The target was a bacterial DUF5615 domain-containing protein.

Target sequence: MKIVLDMNLSPAWIPFLKAGGHEVKHWSEIGVITATDIEIMEWARNNDYIVFTHDLDFSALLFATEAKAPSVLQLRTEDIRPKTVGKQVLAALQQAEENINQGALVTIDPSKNRIRLLPLKQNNR

Starting minibinder sequence: NMTGAEKRRERTLHILRNQRKKLEVVYFHLEYKKMHGKATKADLALMKILDPQIDAVEAAIMKAMQ

The two are predicted to dock like this:
């Protein structure tokens, strides 16, 4: 899959995810490091990239805008290093591939992965 | 319903997470430069300054979560 890391994840993820068979960019090589979450999401949508982040603001933006893209992979673990959570991340990408291709929020928690299809529905307005 | 103490803790966590986020933006950009042989001596020195600051904010987050 085509994956862009936001500025809040280590570029050490690049070689790890590439070894897993993915095309990977870090935002440092794409745009200004002060880019907003909206700007990163817009770039990812326009270039068919999924966003990889540990920032809760991306899922909040998907919820608020009811966007159908980009797909977002969100770490919700305390340890965000590839050597600790990397296998769980690779497994989530493999298991969720069809959903990600259609538009999904994939969250990685310490105990389980969750897949929510985009657009995200508002239950308590 | 959140208590007053819980609201103060969530506000503290919000502030700390935003501080970490700002430090991470700079640190990971410099790490990217380093991985590609583009980091200057000044970049490496700044990474050494930022590293313990990130550690301190992470420790403060962990304490606030207790």
């Amino acid at each position: 899959m085509k994956i862009v890391l936001d500025m809040n994840l280590s570029p050490a993820w690049i070689p790890f995810l590439k070894a897993g068979g993915h095309e990977v960019k870090h935002w440092s090589e794409i745009g200004v490091i002060t880019a907003t979450d909206i700007e990163i999401m817009e770039w990812a949508r326009n270039n068919d990239y999924i966003v990889f982040t540990h920032d809760l603001d991306f899922s909040a933006l998907l919820f608020a805008t009811e966007a159908k893209a980009p797909s977002v992979l969100q770490l919700r673990t305390e340890d965000i290093r590839p050597k600790t959570v990397g296998k769980q991340v690779l497994a989530a990408l493999q298991q969720a591939e069809e959903n990600i291709n259609q538009g999904a929020l994939v969250t990685i928690d310490p105990s389980k992965n969750r897949i929510r299809l985009l657009p995200l529905k508002q239950n308590n307005r | 319903n959140m208590t007053g103490a819980e609201k103060r803790r969530e506000r503290t966590l919000h502030i700390l997470r935003n501080q970490r986020k700002k430090l991470e933006v700079v640190y990971f950009h410099l790490e990217y430069k380093k991985m590609h042989g583009k980091a200057t001596k000044a970049d490496l020195a700044l990474m050494k300054i930022l590293d313990p600051q990130i550690d301190a904010v992470e420790a403060a987050i962990m304490k606030a979560m207790q």

All structures and binding outcomes described here were predicted by a model, and none was measured.

The first design, K21L/M62K, was less likely to bind than the starting sequence, by the model. K21, in the binder's first helix, had formed salt bridges with target D55 and D57 and a hydrogen bond to the backbone of target N8. Leucine merely rested against N8, and binder E24 also lost its hydrogen bond to that residue. Position 62, in the second helix, grazed target E78 before and after, so the lost charge pairing seemed the likelier cause.

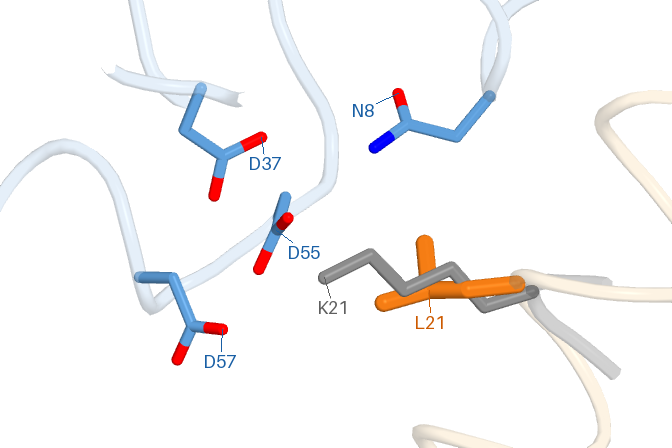
K21L is shown with target N8, D37, D55 and D57, the old side chain in gray, the new one in orange and target residues in blue. In every panel, a dashed line is a polar contact in that particular model; the discussion ignores those that don't recur across predictions.

With R20N/M62Q, the model judged binding more likely. Binder position 20 only brushed target H54 as either residue, but Q62 settled against target E78, which methionine had hardly reached, and binder K21 gained packing with target N8. A polar amide may suit an acidic neighbor better than methionine does, although the two changes were not separated. This became the best design so far.

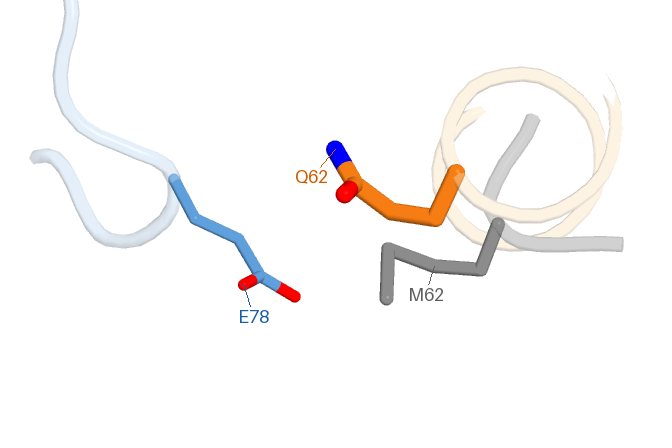
M62Q is shown beside target E78.

Adding E24R/D51K made the binder less likely to bind, by the model. Binder E24 had lain against target N8 and hydrogen-bonded to both N8 and H54, whereas arginine kept only the H54 bond. Binder K21 also lost its bond to the N8 backbone, while position 51 made no lasting contact in either form. The weaker hold on N8 may explain the decline.

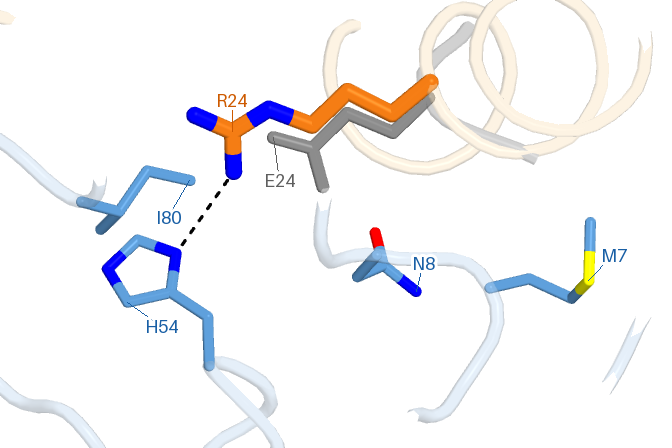
E24R is shown among target M7, N8, H54 and I80.

E24R/K41Q also lowered the predicted likelihood of binding. Here R24 lay against target I80 and made neither of the glutamate's hydrogen bonds. Binder K21 lost its backbone bond to target N8 and its packing with D55, and binder H29 drew away from target M7. Position 41, in the second helix, had no persistent contact before or after. Neither arginine design was carried forward.

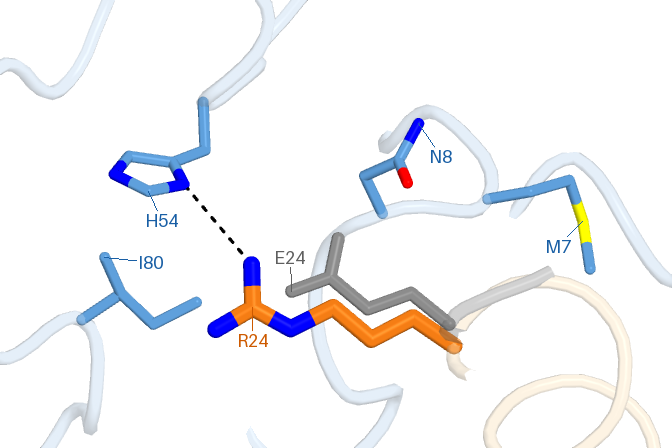
E24R is shown in this design with target M7, N8, H54 and I80.

By the model, K21R/E24D/F28N was far less likely to bind. Binder R21 kept the bond to the backbone of target N8 but not the salt bridges, and the shorter D24 only skimmed target M7 and N8. The F28 ring had covered target N8, L9, S10 and P11; asparagine still met P11 and hydrogen-bonded to the M7 and L9 backbone. Those new bonds apparently could not offset the combined losses, which included binder Q62's packing with target E78.

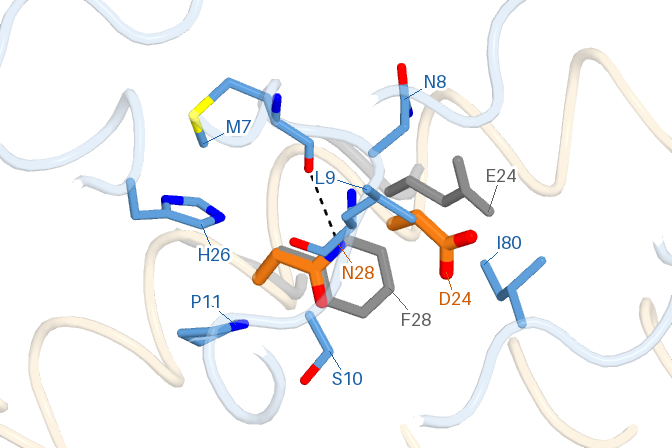
F28N and E24D are shown with target M7, N8, L9, S10, P11, H26 and I80.

V25M/E31Y left binding much less likely, and the model could not place the binder with confidence. Binder V25 had fitted against target M7 and I33, while binder E31 had hydrogen-bonded to target S10 and touched P11. Larger side chains may have crowded these sites, but there were no reliable new contacts to show it.

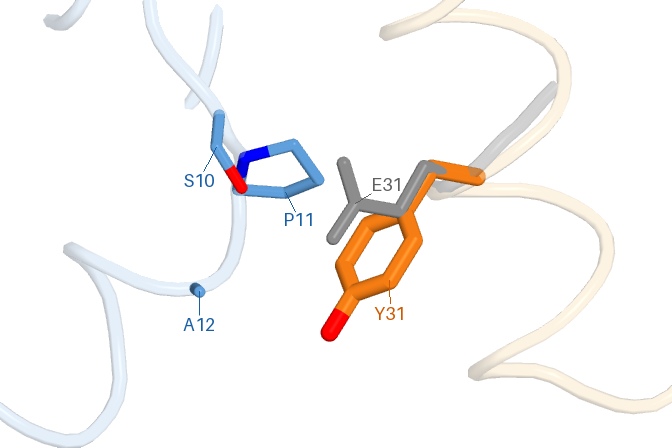
E31Y is shown with target S10, P11 and A12, the variant laid onto the earlier design's pose.

The model likewise found R17E/F28S/E31Q far less likely to bind and gave it no dependable placement. Binder R17 had only grazed target L56, and glutamine could in principle have kept E31's hydrogen bond to target S10. Serine, however, could hardly replace the ring that spanned target N8 to P11, making F28S a plausible but unproven cause.

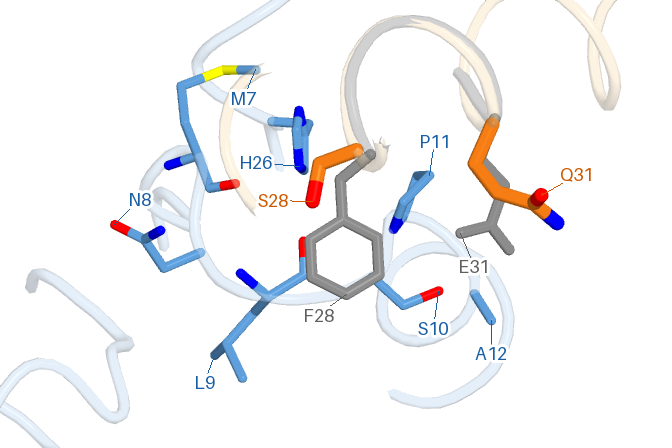
F28S and E31Q are shown with target M7 through A12 and H26, the variant overlaid on the earlier design's pose.

For E24H/H29V, the predicted chance of binding fell sharply, again without a trustworthy complex. Binder E24 had bonded to target N8 and H54, and binder H29 had lain against target M7 and I33 while bonding to S28. A valine side chain cannot form that hydrogen bond, and histidine may have had the wrong reach at position 24.

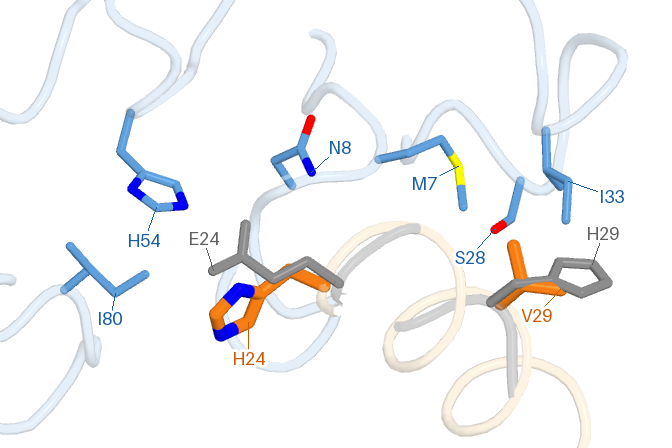
E24H and H29V are shown on the earlier design's pose with target M7, N8, S28, I33, H54 and I80.

N20R/E24R/K41Q was more likely to bind, by the model, and became the best design so far. R24 preserved the glutamate's contacts with target N8 and H54 and added a hydrogen bond to the N8 backbone. Binder K21 gave up its own N8 contacts and its packing with target D55, but gained a salt bridge to D37. Position 41 still made no lasting contact.

This design differed from the unsuccessful E24R/K41Q only by the return of arginine at position 20, so that residue mattered in this setting. Because R20 just brushed target H54, its effect may have been indirect, perhaps through the positioning of R24.

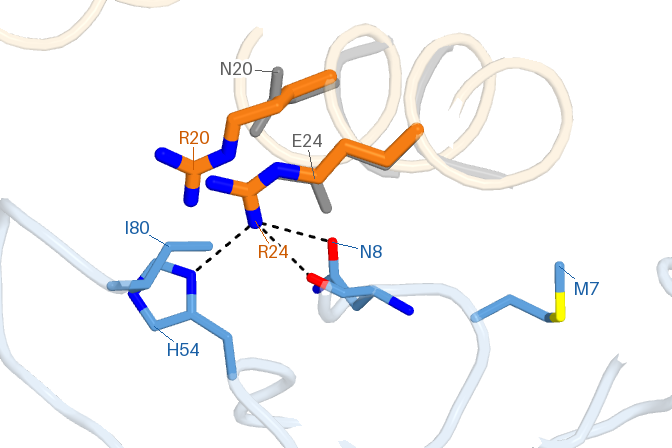
E24R and N20R are shown with target M7, N8, H54 and I80.

Binding became far less likely in the model with R17V/R20G. Binder position 17 had no persistent contact as either residue, and glycine lost only a faint touch on target H54. Nearby, however, binder R24 lost its H54 bond and its packing with target N8, and binder K21 switched from target D37 to D57. Glycine and valine both favor helices less than arginine, so this stretch may have become a poorer support for its neighbors.

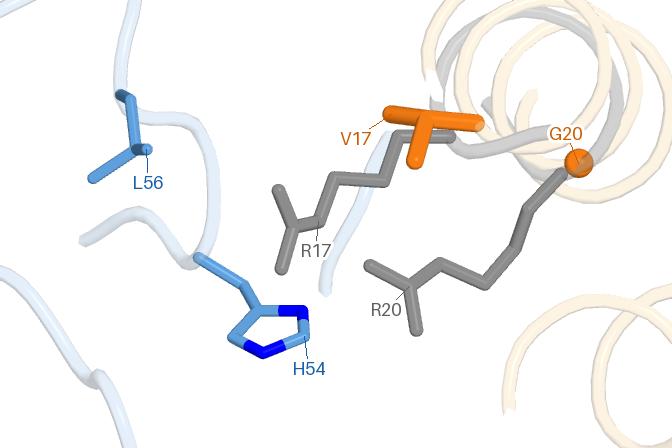
R20G and R17V are shown with target H54 and L56.

V25L/F28V was much less likely to bind, by the model, which found no convincing arrangement for the pair of proteins. Both binder positions stayed hydrophobic, but leucine added bulk beside target M7 and I33, and valine offered less surface to target N8 through P11. Shape therefore seemed to matter at one or both sites.

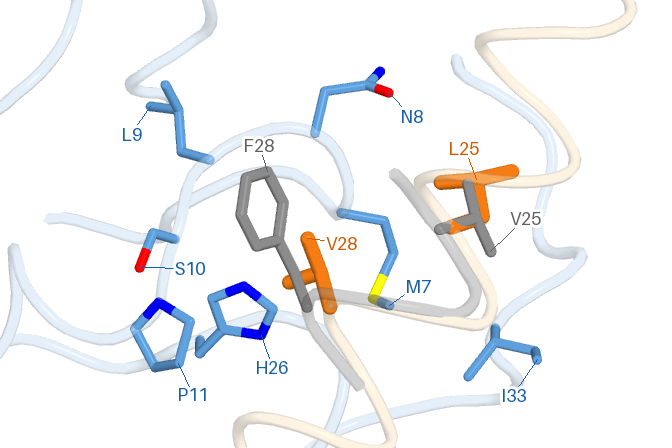
F28V and V25L are shown with target M7 through P11, H26 and I33.

K21I/V25F/Y32L made predicted binding less likely. I21 lost the salt bridges to target D37 and D55, and F25 made none of valine's contacts. Binder Y32 had touched target P11, I14, H26, S28 and E29 and hydrogen-bonded to E29, while leucine reached only P11. The binder moved, its R24 losing hold of target N8 and H54 as its R17 and R20 paired with target E78, an exchange that evidently did not compensate.

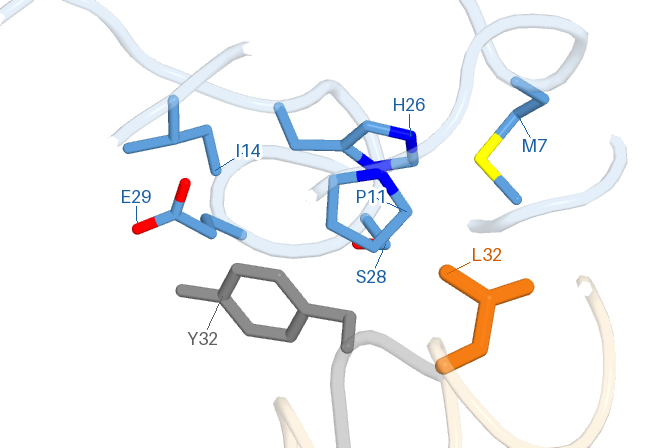
Y32L is shown with target M7, P11, I14, H26, S28 and E29.

The model rated F28I/Q62K far less likely to bind. Isoleucine retained only target S10 from the ring's footprint, and K62 lost the light contact with target E78 despite its opposite charge. The binder again slid into a position where its R17 and R20 met E78, at the cost of K21's salt bridges and R24's hydrogen bond to target N8. This suggested that the flat ring had helped to seat the helix.

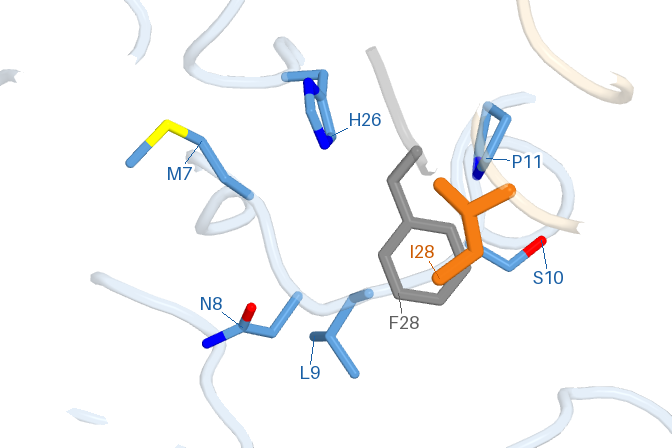
F28I is shown with target M7 through P11 and H26.

With D51K/E58N, the binder was more likely to bind, by the model, and both changes were carried forward. Neither of these second-helix positions engaged the target before or after, and the only gain was binder K21 packing against target D55. The contacts did not explain the improvement, although a more positive binder might suit the acidic residues at this site.

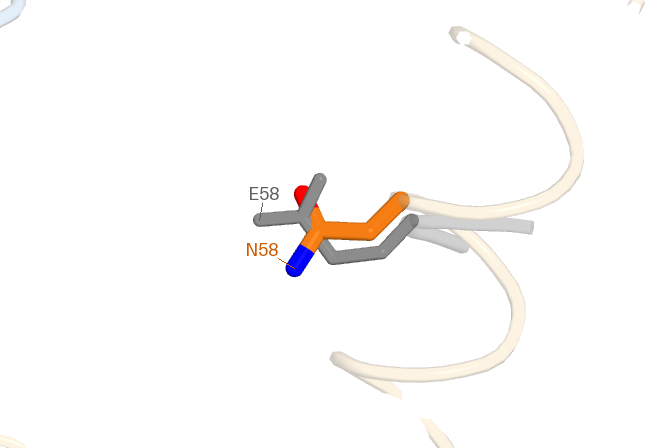
E58N is shown, with no target residue close enough to be drawn.

Y32I/M35R made binding far less likely in the model. Isoleucine kept contact with target P11, H26 and E29 but lost I14, S28 and the hydrogen bond to E29. Binder M35 had rested on target P11, whereas arginine only skimmed P11, A12 and P15. Binder H36 gained contact with target E29, but binder H29 lost its bond to target S28. The pair probably loosened this end of the interface.

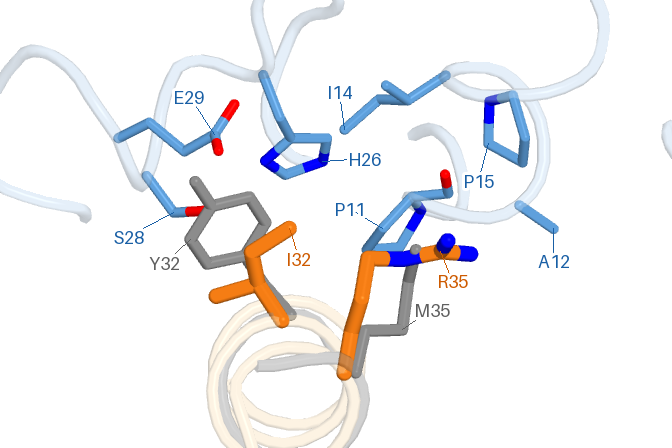
Y32I and M35R are shown with target P11, A12, I14, P15, H26, S28 and E29.

Q41K/L44K was about as likely to bind as the best design so far, by the model, and was not kept. Neither second-helix position made lasting contact with the target in either form, and extra positive charge here brought no evident benefit.

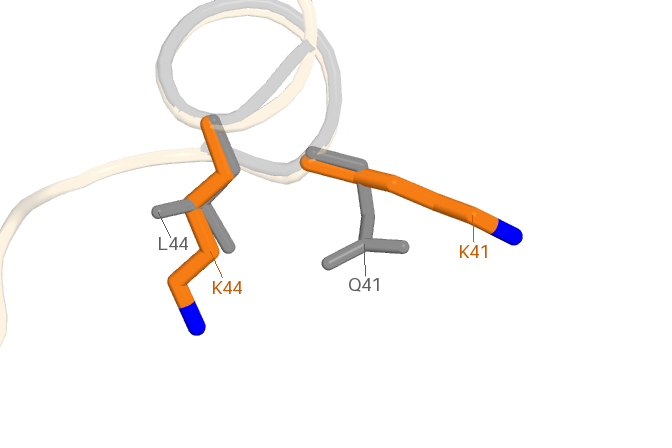
Q41K and L44K are shown, with no target residue near enough to be drawn.

The best design overall was thus the one produced by D51K/E58N, which differed from the start by E24R/K41Q/D51K/E58N/M62Q. By the model it was far more likely to bind than the starting sequence, and its interface was predicted with confidence.

Final sequence: NMTGAEKRRERTLHILRNQRKKLRVVYFHLEYKKMHGKATQADLALMKILKPQIDAVNAAIQKAMQ

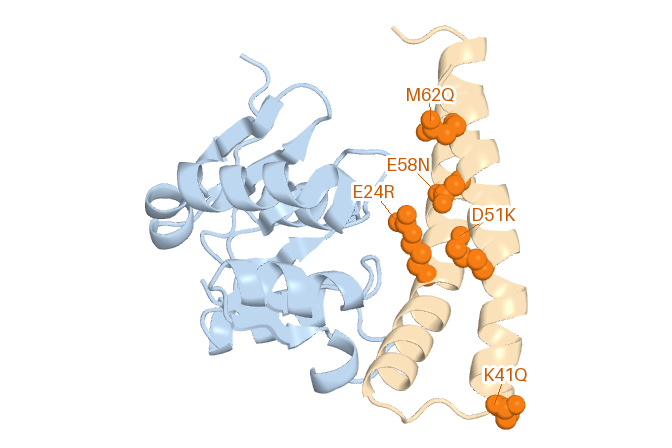
The whole final complex is shown with the target in pale blue, the binder in pale orange and the side chains that differ from the start as orange spheres.

The predictions favored an interface carried by one face of the binder's first helix. At its polar end, they favored K21 against target D37 and D55, and R24 bonded to target N8 and H54, provided that R20 accompanied it. In the middle, they favored a compact V25 against target M7 and I33, the aromatic F28 across target N8 to P11, and H29 bonded to target S28. At the far end, they favored E31 bonded to target S10, M35 on target P11, and Y32 reaching from target P11 and I14 to E29. On the second helix, a neutral, polar Q62 lay against target E78, while positions 41 and 44 appeared tolerant.

Because changes always came in groups, most of these preferences remained inferences. With that caution, the predictions argued against replacing the rings at 28 and 32 with smaller side chains, enlarging V25, making position 21 hydrophobic, or putting residues that weaken helices at 17 and 20.